Biochemist: The target is an actinomycete antibiotic biosynthesis monooxygenase, or possibly one domain of it.

Target sequence: MSAKIIQYRTRREAAAENRRLVEAVLREAAQVADIQYAAFQQDDGVTFVHIVSQGSAQLTGLASFAEFQRDFDSRVEPGSRTTTTVDVLGLAVAPTPAAAPGA

Starting nanobody: QVQLVESGGGLVQAGGSLRLSCAASGIVSSIATVGWYRQAPGKERELVAGIILRSGDTYYADSVKGRFTISRDNAKNTVYLQMNSLKPEDTAVYYCAALDKEEPFDKYWGQGTQVTVSS

Here is the predicted structure of the unmutated complex.
Amino acid sequence: MSAKIIQYRTRREAAAENRRLVEAVLREAAQVADIQYAAFQQDDGVTFVHIVSQGSAQLTGLASFAEFQRDFDSRVEPGSRTTTTVDVLGLAVAPTPAAAPGA
Amino acid sequence: QVQLVESGGGLVQAGGSLRLSCAASGIVSSIATVGWYRQAPGKERELVAGIILRSGDTYYADSVKGRFTISRDNAKNTVYLQMNSLKPEDTAVYYCAALDKEEPFDKYWGQGTQVTVSS
Repeated sequence: MSAKIIQYRTRREAAAENRRLVEAVLREAAQVADIQYAAFQQDDGVTFVHIVSQGSAQLTGLASFAEFQRDFDSRVEPGSRTTTTVDVLGLAVAPTPAAAPGA
Repeated sequence: QVQLVESGGGLVQAGGSLRLSCAASGIVSSIATVGWYRQAPGKERELVAGIILRSGDTYYADSVKGRFTISRDNAKNTVYLQMNSLKPEDTAVYYCAALDKEEPFDKYWGQGTQVTVSS
């Protein structure tokens, strides 16, 4: 079973917007079964890392992911994006409590 | 592999209409979204409209809402952009782009079609 690790740098002036968009994707993806997706921002404030280990097709169907992708190429420093394919050894994640409708 | 071919561009007077087509070929089942982008000389490429193929949901740039409509014909593997009430500010090269389900951070791009709106 393989996953993809995507890393890139944003232009500094685009970093806050990129973070906001990624956070929106994470919120929507958390509501969708079969997606395994993690995202990180490094201490330099401009380097982002995404790990997609399951559910790439479902991820690409999210409205928030479409919004994230709209101007992605304009936010990213040209030539900074890399993709690495890795073997998944496993995931250790505590179950997230489901948000109750009308809670 | 997916290939995208745009057509339907041209010269039109302000207030007129054009319909752009984006025909997809190859492994078209791998396409997650299709978007129309435009680029005027000296400006960055910007999103105009997009459609999420799985859900049919559409989205538009504020500058084109109410004037442009994106639609699809699944039998022809074609996405359309109907552009009404065209303004000189809409003059640009229009590009079709597809987001792949298997490579969510990569897009396929067409070669573009010129739209020129005269006043």

Where does the nanobody sit?

Structural biologist: Mainly against the target's helical stretch from Ser56 to Ser74, plus nearby strand residues and the loop residue Arg81. Numbering is sequential along each chain, not by antibody convention. All structures and effects on binding here are computed rather than measured.

Biochemist: Taking the starting design as the reference, suppose we introduce K107G. What happens to binding?

Structural biologist: It would probably weaken greatly. Lys107, in the binder's CDR3, forms a salt bridge with target Asp73 and a hydrogen bond to Gln69. Glycine has no side chain for either, and the variant cannot be placed confidently.

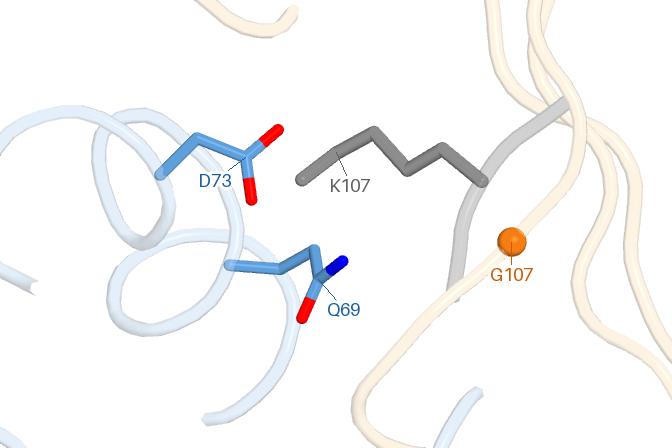
K107G near target Gln69 and Asp73, with the old side chain gray, the new orange and target residues blue. Here and below, any dashes link polar atoms that lie close in one sampled model; the text follows the consensus of the predictions, so the two can differ.

Biochemist: Is the binder improved by L99A+P104A?

Structural biologist: It appears not; predicted binding worsens sharply. In CDR3, Leu99 rests against target Thr60, Phe65 and Gln69, while Pro104 meets Phe65 and hydrogen-bonds through its backbone to Gln69. With alanines, no reliable pose emerges, perhaps because Phe65 loses its hydrophobic cover.

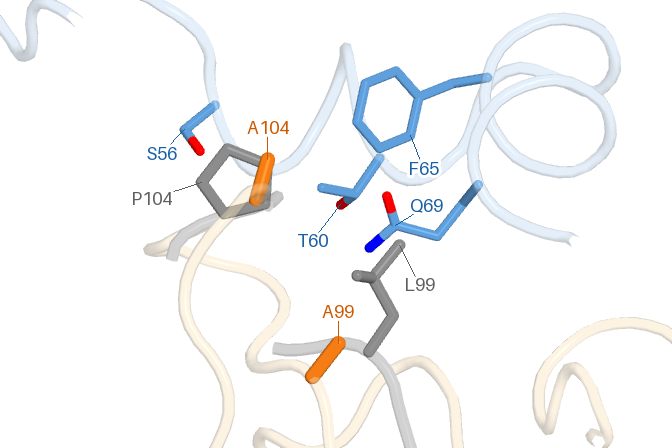
L99A+P104A near target Ser56, Thr60, Phe65 and Gln69.

Biochemist: Does K107S show enhanced affinity over the reference?

Structural biologist: No, predicted affinity is greatly diminished, and placement is again uncertain. Serine is polar, but short and uncharged, so it probably cannot replace lysine opposite target Asp73.

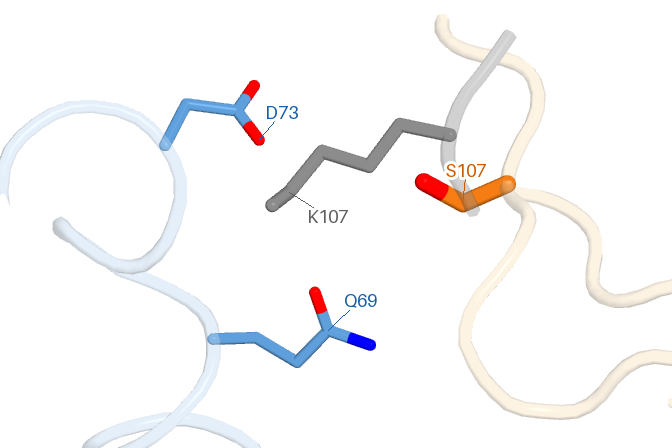
K107S near target Gln69 and Asp73.

Biochemist: What would I52R+Y59L+K107L do?

Structural biologist: Binding would likely become much weaker. In CDR2, Ile52 lies against target Gly61 and Ala66, and Tyr59 against Ala66 and Arg70. The variant has no dependable pose. Losing binder Lys107 could suffice, so the CDR2 mutations cannot be judged separately.

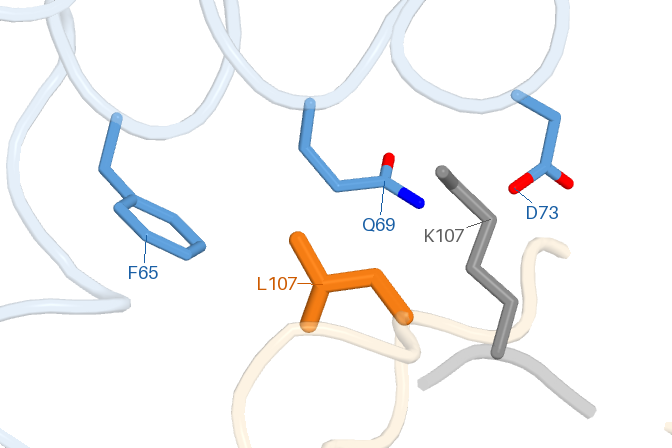
K107L near target Phe65, Gln69 and Asp73.

Biochemist: Does T33G improve the binder?

Structural biologist: Apparently not; predicted binding hardly changes. Thr33 in CDR1 only grazes target Thr60, and glycine makes no lasting contact, so little seems lost. The starting design remains the reference.

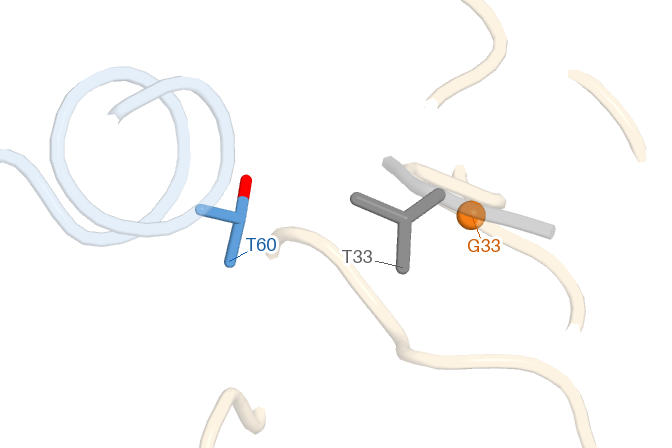
T33G near target Thr60.

Biochemist: Is affinity enhanced with L53H+D106S?

Structural biologist: Yes, in the prediction, and this becomes the reference. CDR2 position 53 has no stable target contact before or after. In CDR3, Asp106's salt bridge with target Arg81 gives way to a faint touch from serine. These contacts don't explain the gain.

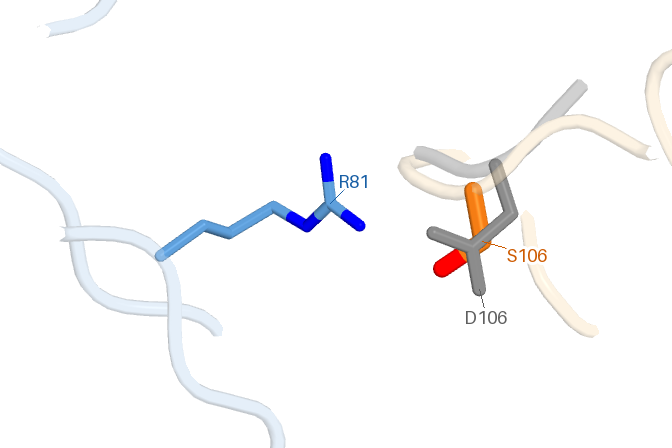
D106S near target Arg81.

Biochemist: Suppose A32Y+D100Q comes next?

Structural biologist: Binding would probably fall steeply. Ala32 in CDR1 sits against target Thr60, which Asp100 in CDR3 just brushes. The variant finds no convincing pose. Tyrosine may be too bulky there, although the lost charge could also matter.

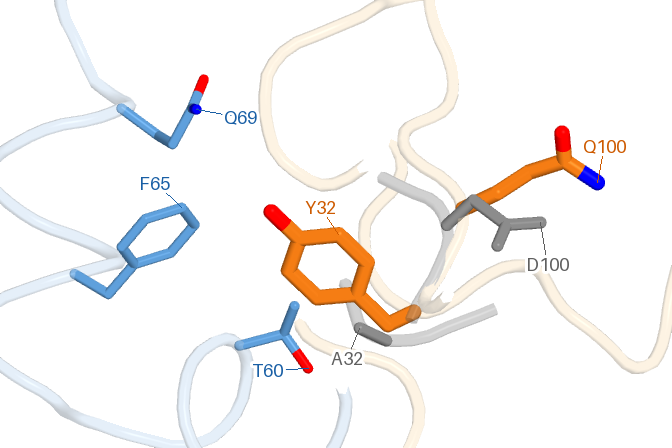
A32Y+D100Q near target Thr60, Phe65 and Gln69.

Biochemist: Is Y59K an improvement?

Structural biologist: It appears not; modelled binding worsens. Lysine gains a salt bridge with target Glu67 but gives up tyrosine's packing against Ala66 and Arg70. The broad ring seems worth more here than a charge pair.

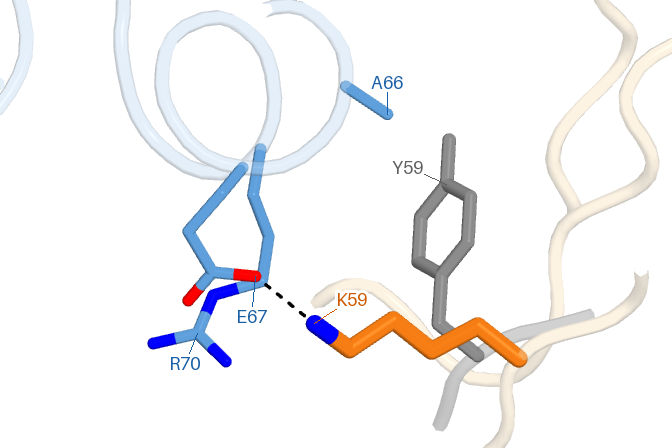
Y59K near target Ala66, Glu67 and Arg70.

Biochemist: Does Y59W+D100Y bind more tightly than the reference?

Structural biologist: No, expected affinity is diminished. Tryptophan still covers target Ala66 and Arg70, and binder position 100 still only skims Thr60, so the contacts leave the loss unexplained.

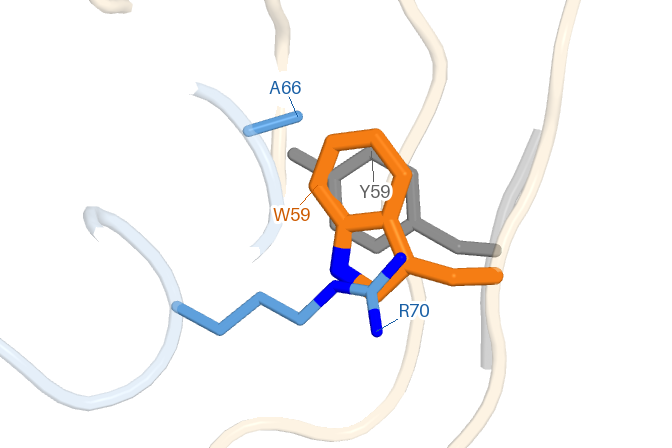
Y59W near target Ala66 and Arg70.

Biochemist: What would happen with S30R?

Structural biologist: Binding would likely improve, so the reference now includes it. Neither serine nor arginine at this CDR1 position holds a target contact, leaving the cause unclear.

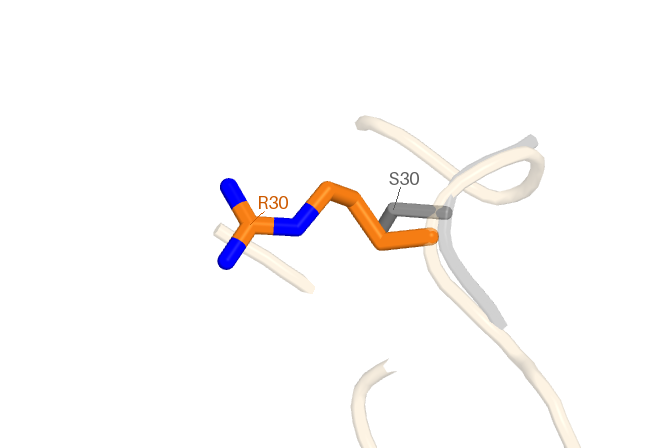
S30R, with no target residue near enough to draw.

Biochemist: Is the binder improved by T33I+E102I+S106D?

Structural biologist: By prediction, yes, and all three carry forward. Binder Ile33 packs against target Ala66, where threonine only grazed Thr60. In CDR3, Ile102 makes a backbone hydrogen bond to target Ser56, replacing glutamate's marginal contacts with Lys4 and Ser56, and Asp106 recovers its salt bridge with Arg81. Together these may outweigh the loss of binder Lys107's hydrogen bond to Gln69.

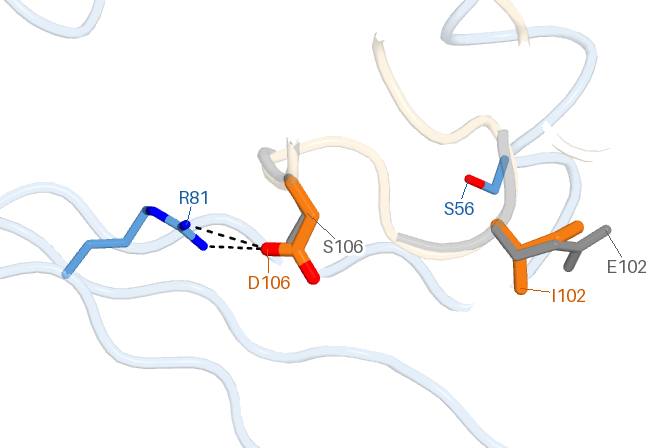
E102I+S106D near target Ser56 and Arg81.

Biochemist: Does V28T+V34S show enhanced affinity?

Structural biologist: Yes, computed affinity rises, making this the reference. Both CDR1 valines become small polar residues, but neither position steadily engages the target before or after, so the interface offers no explanation.

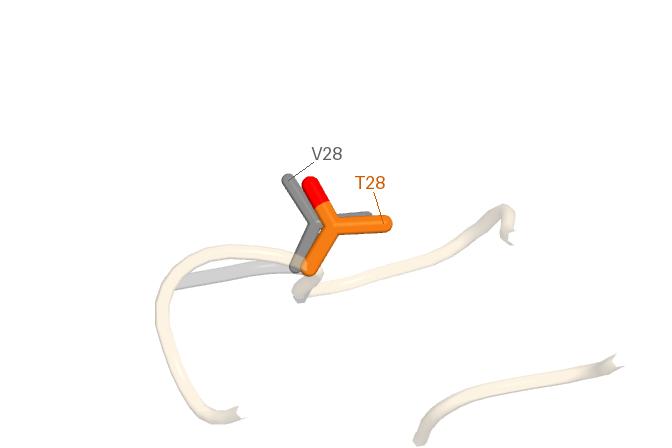
V28T, with no target residue near enough to draw.

Biochemist: Suppose we add A32H+K101G?

Structural biologist: Binding would probably weaken greatly. Binder His32 packs against and hydrogen-bonds with target Ala57 and Thr60, where alanine simply met Thr60. In CDR3, Gly101 keeps lysine's backbone hydrogen bond to target Ser56 and trades packing on Ala57 for a backbone bond.

Elsewhere, though, binder Arg54 in CDR2 leaves target Gly61, Leu99 leaves Thr60, and Pro104 loses its bond to Gln69. The local gains may come at the expense of the overall fit.

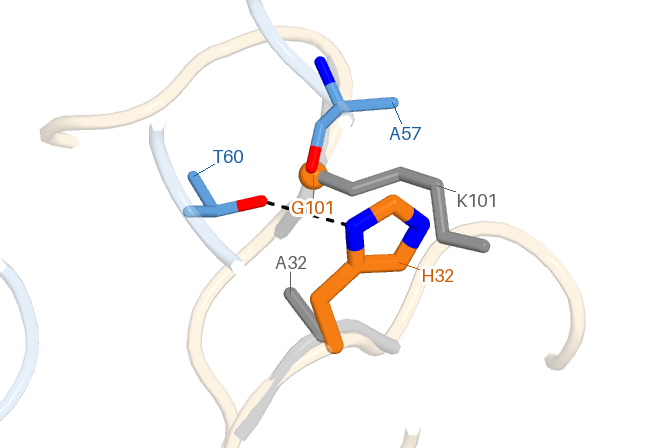
A32H+K101G near target Ala57 and Thr60.

Biochemist: Does K101P+D106V improve things?

Structural biologist: It appears not; predicted binding worsens. Proline retains lysine's contacts with target Ser56 and Ala57 and adds a backbone bond to Ala57, while binder Pro104 gains packing against Ser56. However, valine cannot form the salt bridge with target Arg81, and binder Ala32 comes off Thr60. Since an earlier variant improves without that bridge, its loss may not be the whole cause.

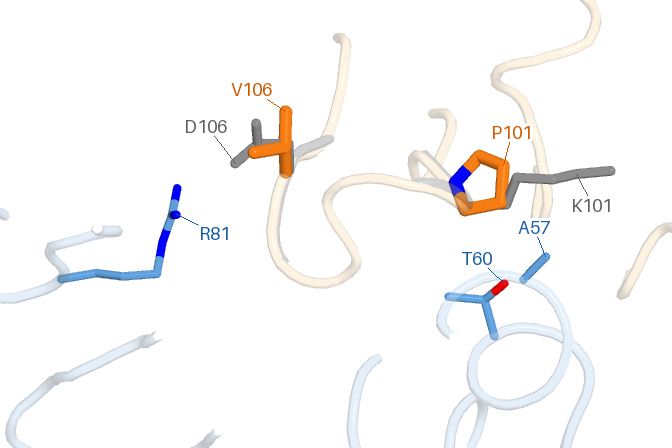
K101P+D106V near target Ala57, Thr60 and Arg81.

Biochemist: Is affinity higher with R54H+L99G?

Structural biologist: No, it is predicted to be far lower, with no trustworthy pose. In the reference, Arg54 lies on target Gly61, and Leu99 on Thr60, Phe65 and Gln69. Glycine may leave a cavity and loosen CDR3, though histidine could contribute too.

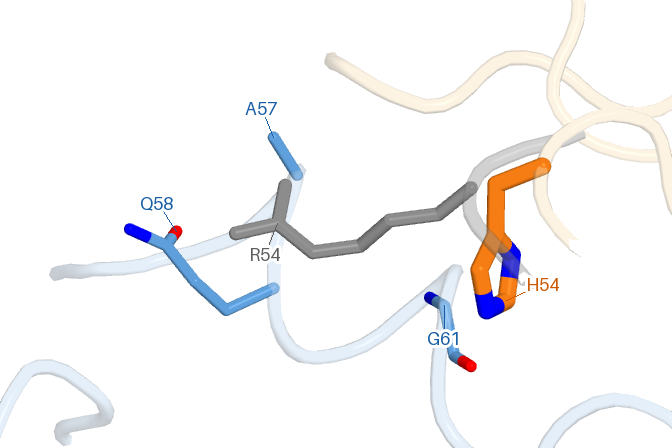
R54H near target Ala57, Gln58 and Gly61.

Biochemist: What would I33T+R54M+I102H do?

Structural biologist: Binding would probably weaken. Binder position 33 loses target Ala66, position 54 loses Gly61, and position 102 loses its backbone bond to Ser56, each keeping only glancing contact with the target. Binder Lys107 regains its bond to Gln69, which apparently doesn't compensate.

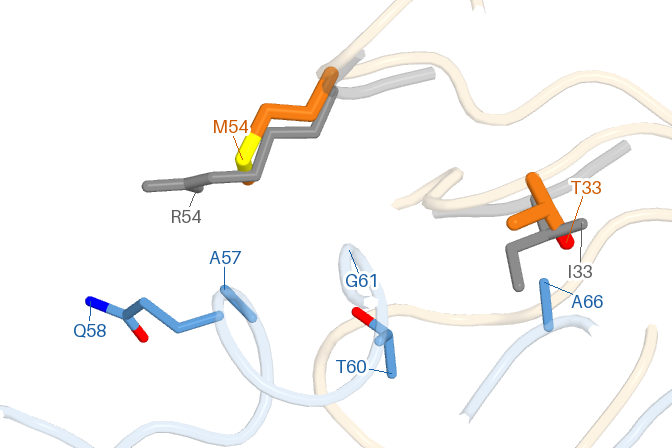
I33T+R54M near target Ala57, Thr60, Gly61 and Ala66.

Biochemist: Which design is best overall?

Structural biologist: The one carrying V28T+S30R+T33I+V34S+L53H+E102I, with Asp106 restored. It is predicted to bind far better than the start, and its interface is confidently modelled.

Final sequence: QVQLVESGGGLVQAGGSLRLSCAASGITSRIAISGWYRQAPGKERELVAGIIHRSGDTYYADSVKGRFTISRDNAKNTVYLQMNSLKPEDTAVYYCAALDKIEPFDKYWGQGTQVTVSS

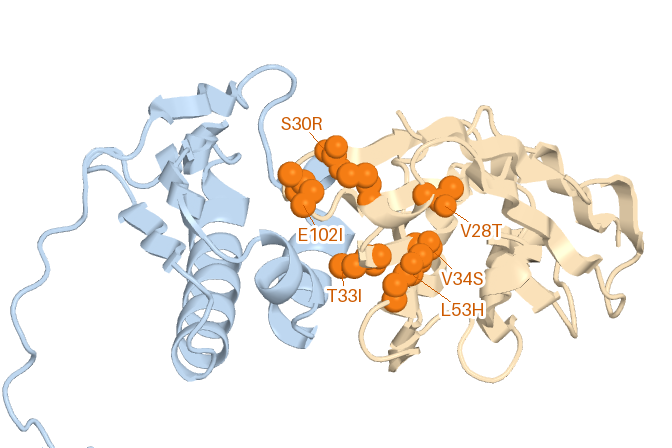
The final complex, with the target pale blue, the binder pale orange and side chains differing from the start as orange spheres.

Biochemist: So what does this target want from a binder?

Structural biologist: The predictions favor a CDR3 with a hydrophobic center flanked by charges. Binder Leu99, Pro104 and Phe105 gather around target Phe65, with Phe105 also reaching Ile6, His50, Phe68, Phe72 and Arg81. Binder Lys107 pairs with target Asp73, Glu103 with Lys4, and Asp106 with Arg81. Single mutations make the strongest case for the long, positive side chain at 107, whereas Asp106 seems more negotiable. The roles of Glu103 and Phe105 rest on the structure alone.

Along the target's helices, the favored binder has small Ala32, hydrophobic Ile33 and Ile52, long Arg54 and aromatic Tyr59. Its framework Tyr37 and Leu47 meet target Arg70, and its backbone at 101 and 102 bonds to Ser56. Polar or charged residues at binder positions 28, 30, 34 and 53 accompany predicted gains without steady contacts.

The predictions argue against shortening Lys107 or replacing Tyr59 with lysine. Less directly, because the mutations come in combinations, they disfavor shrinking Leu99, enlarging Ala32, or gaining hydrogen bonds at the cost of existing packing.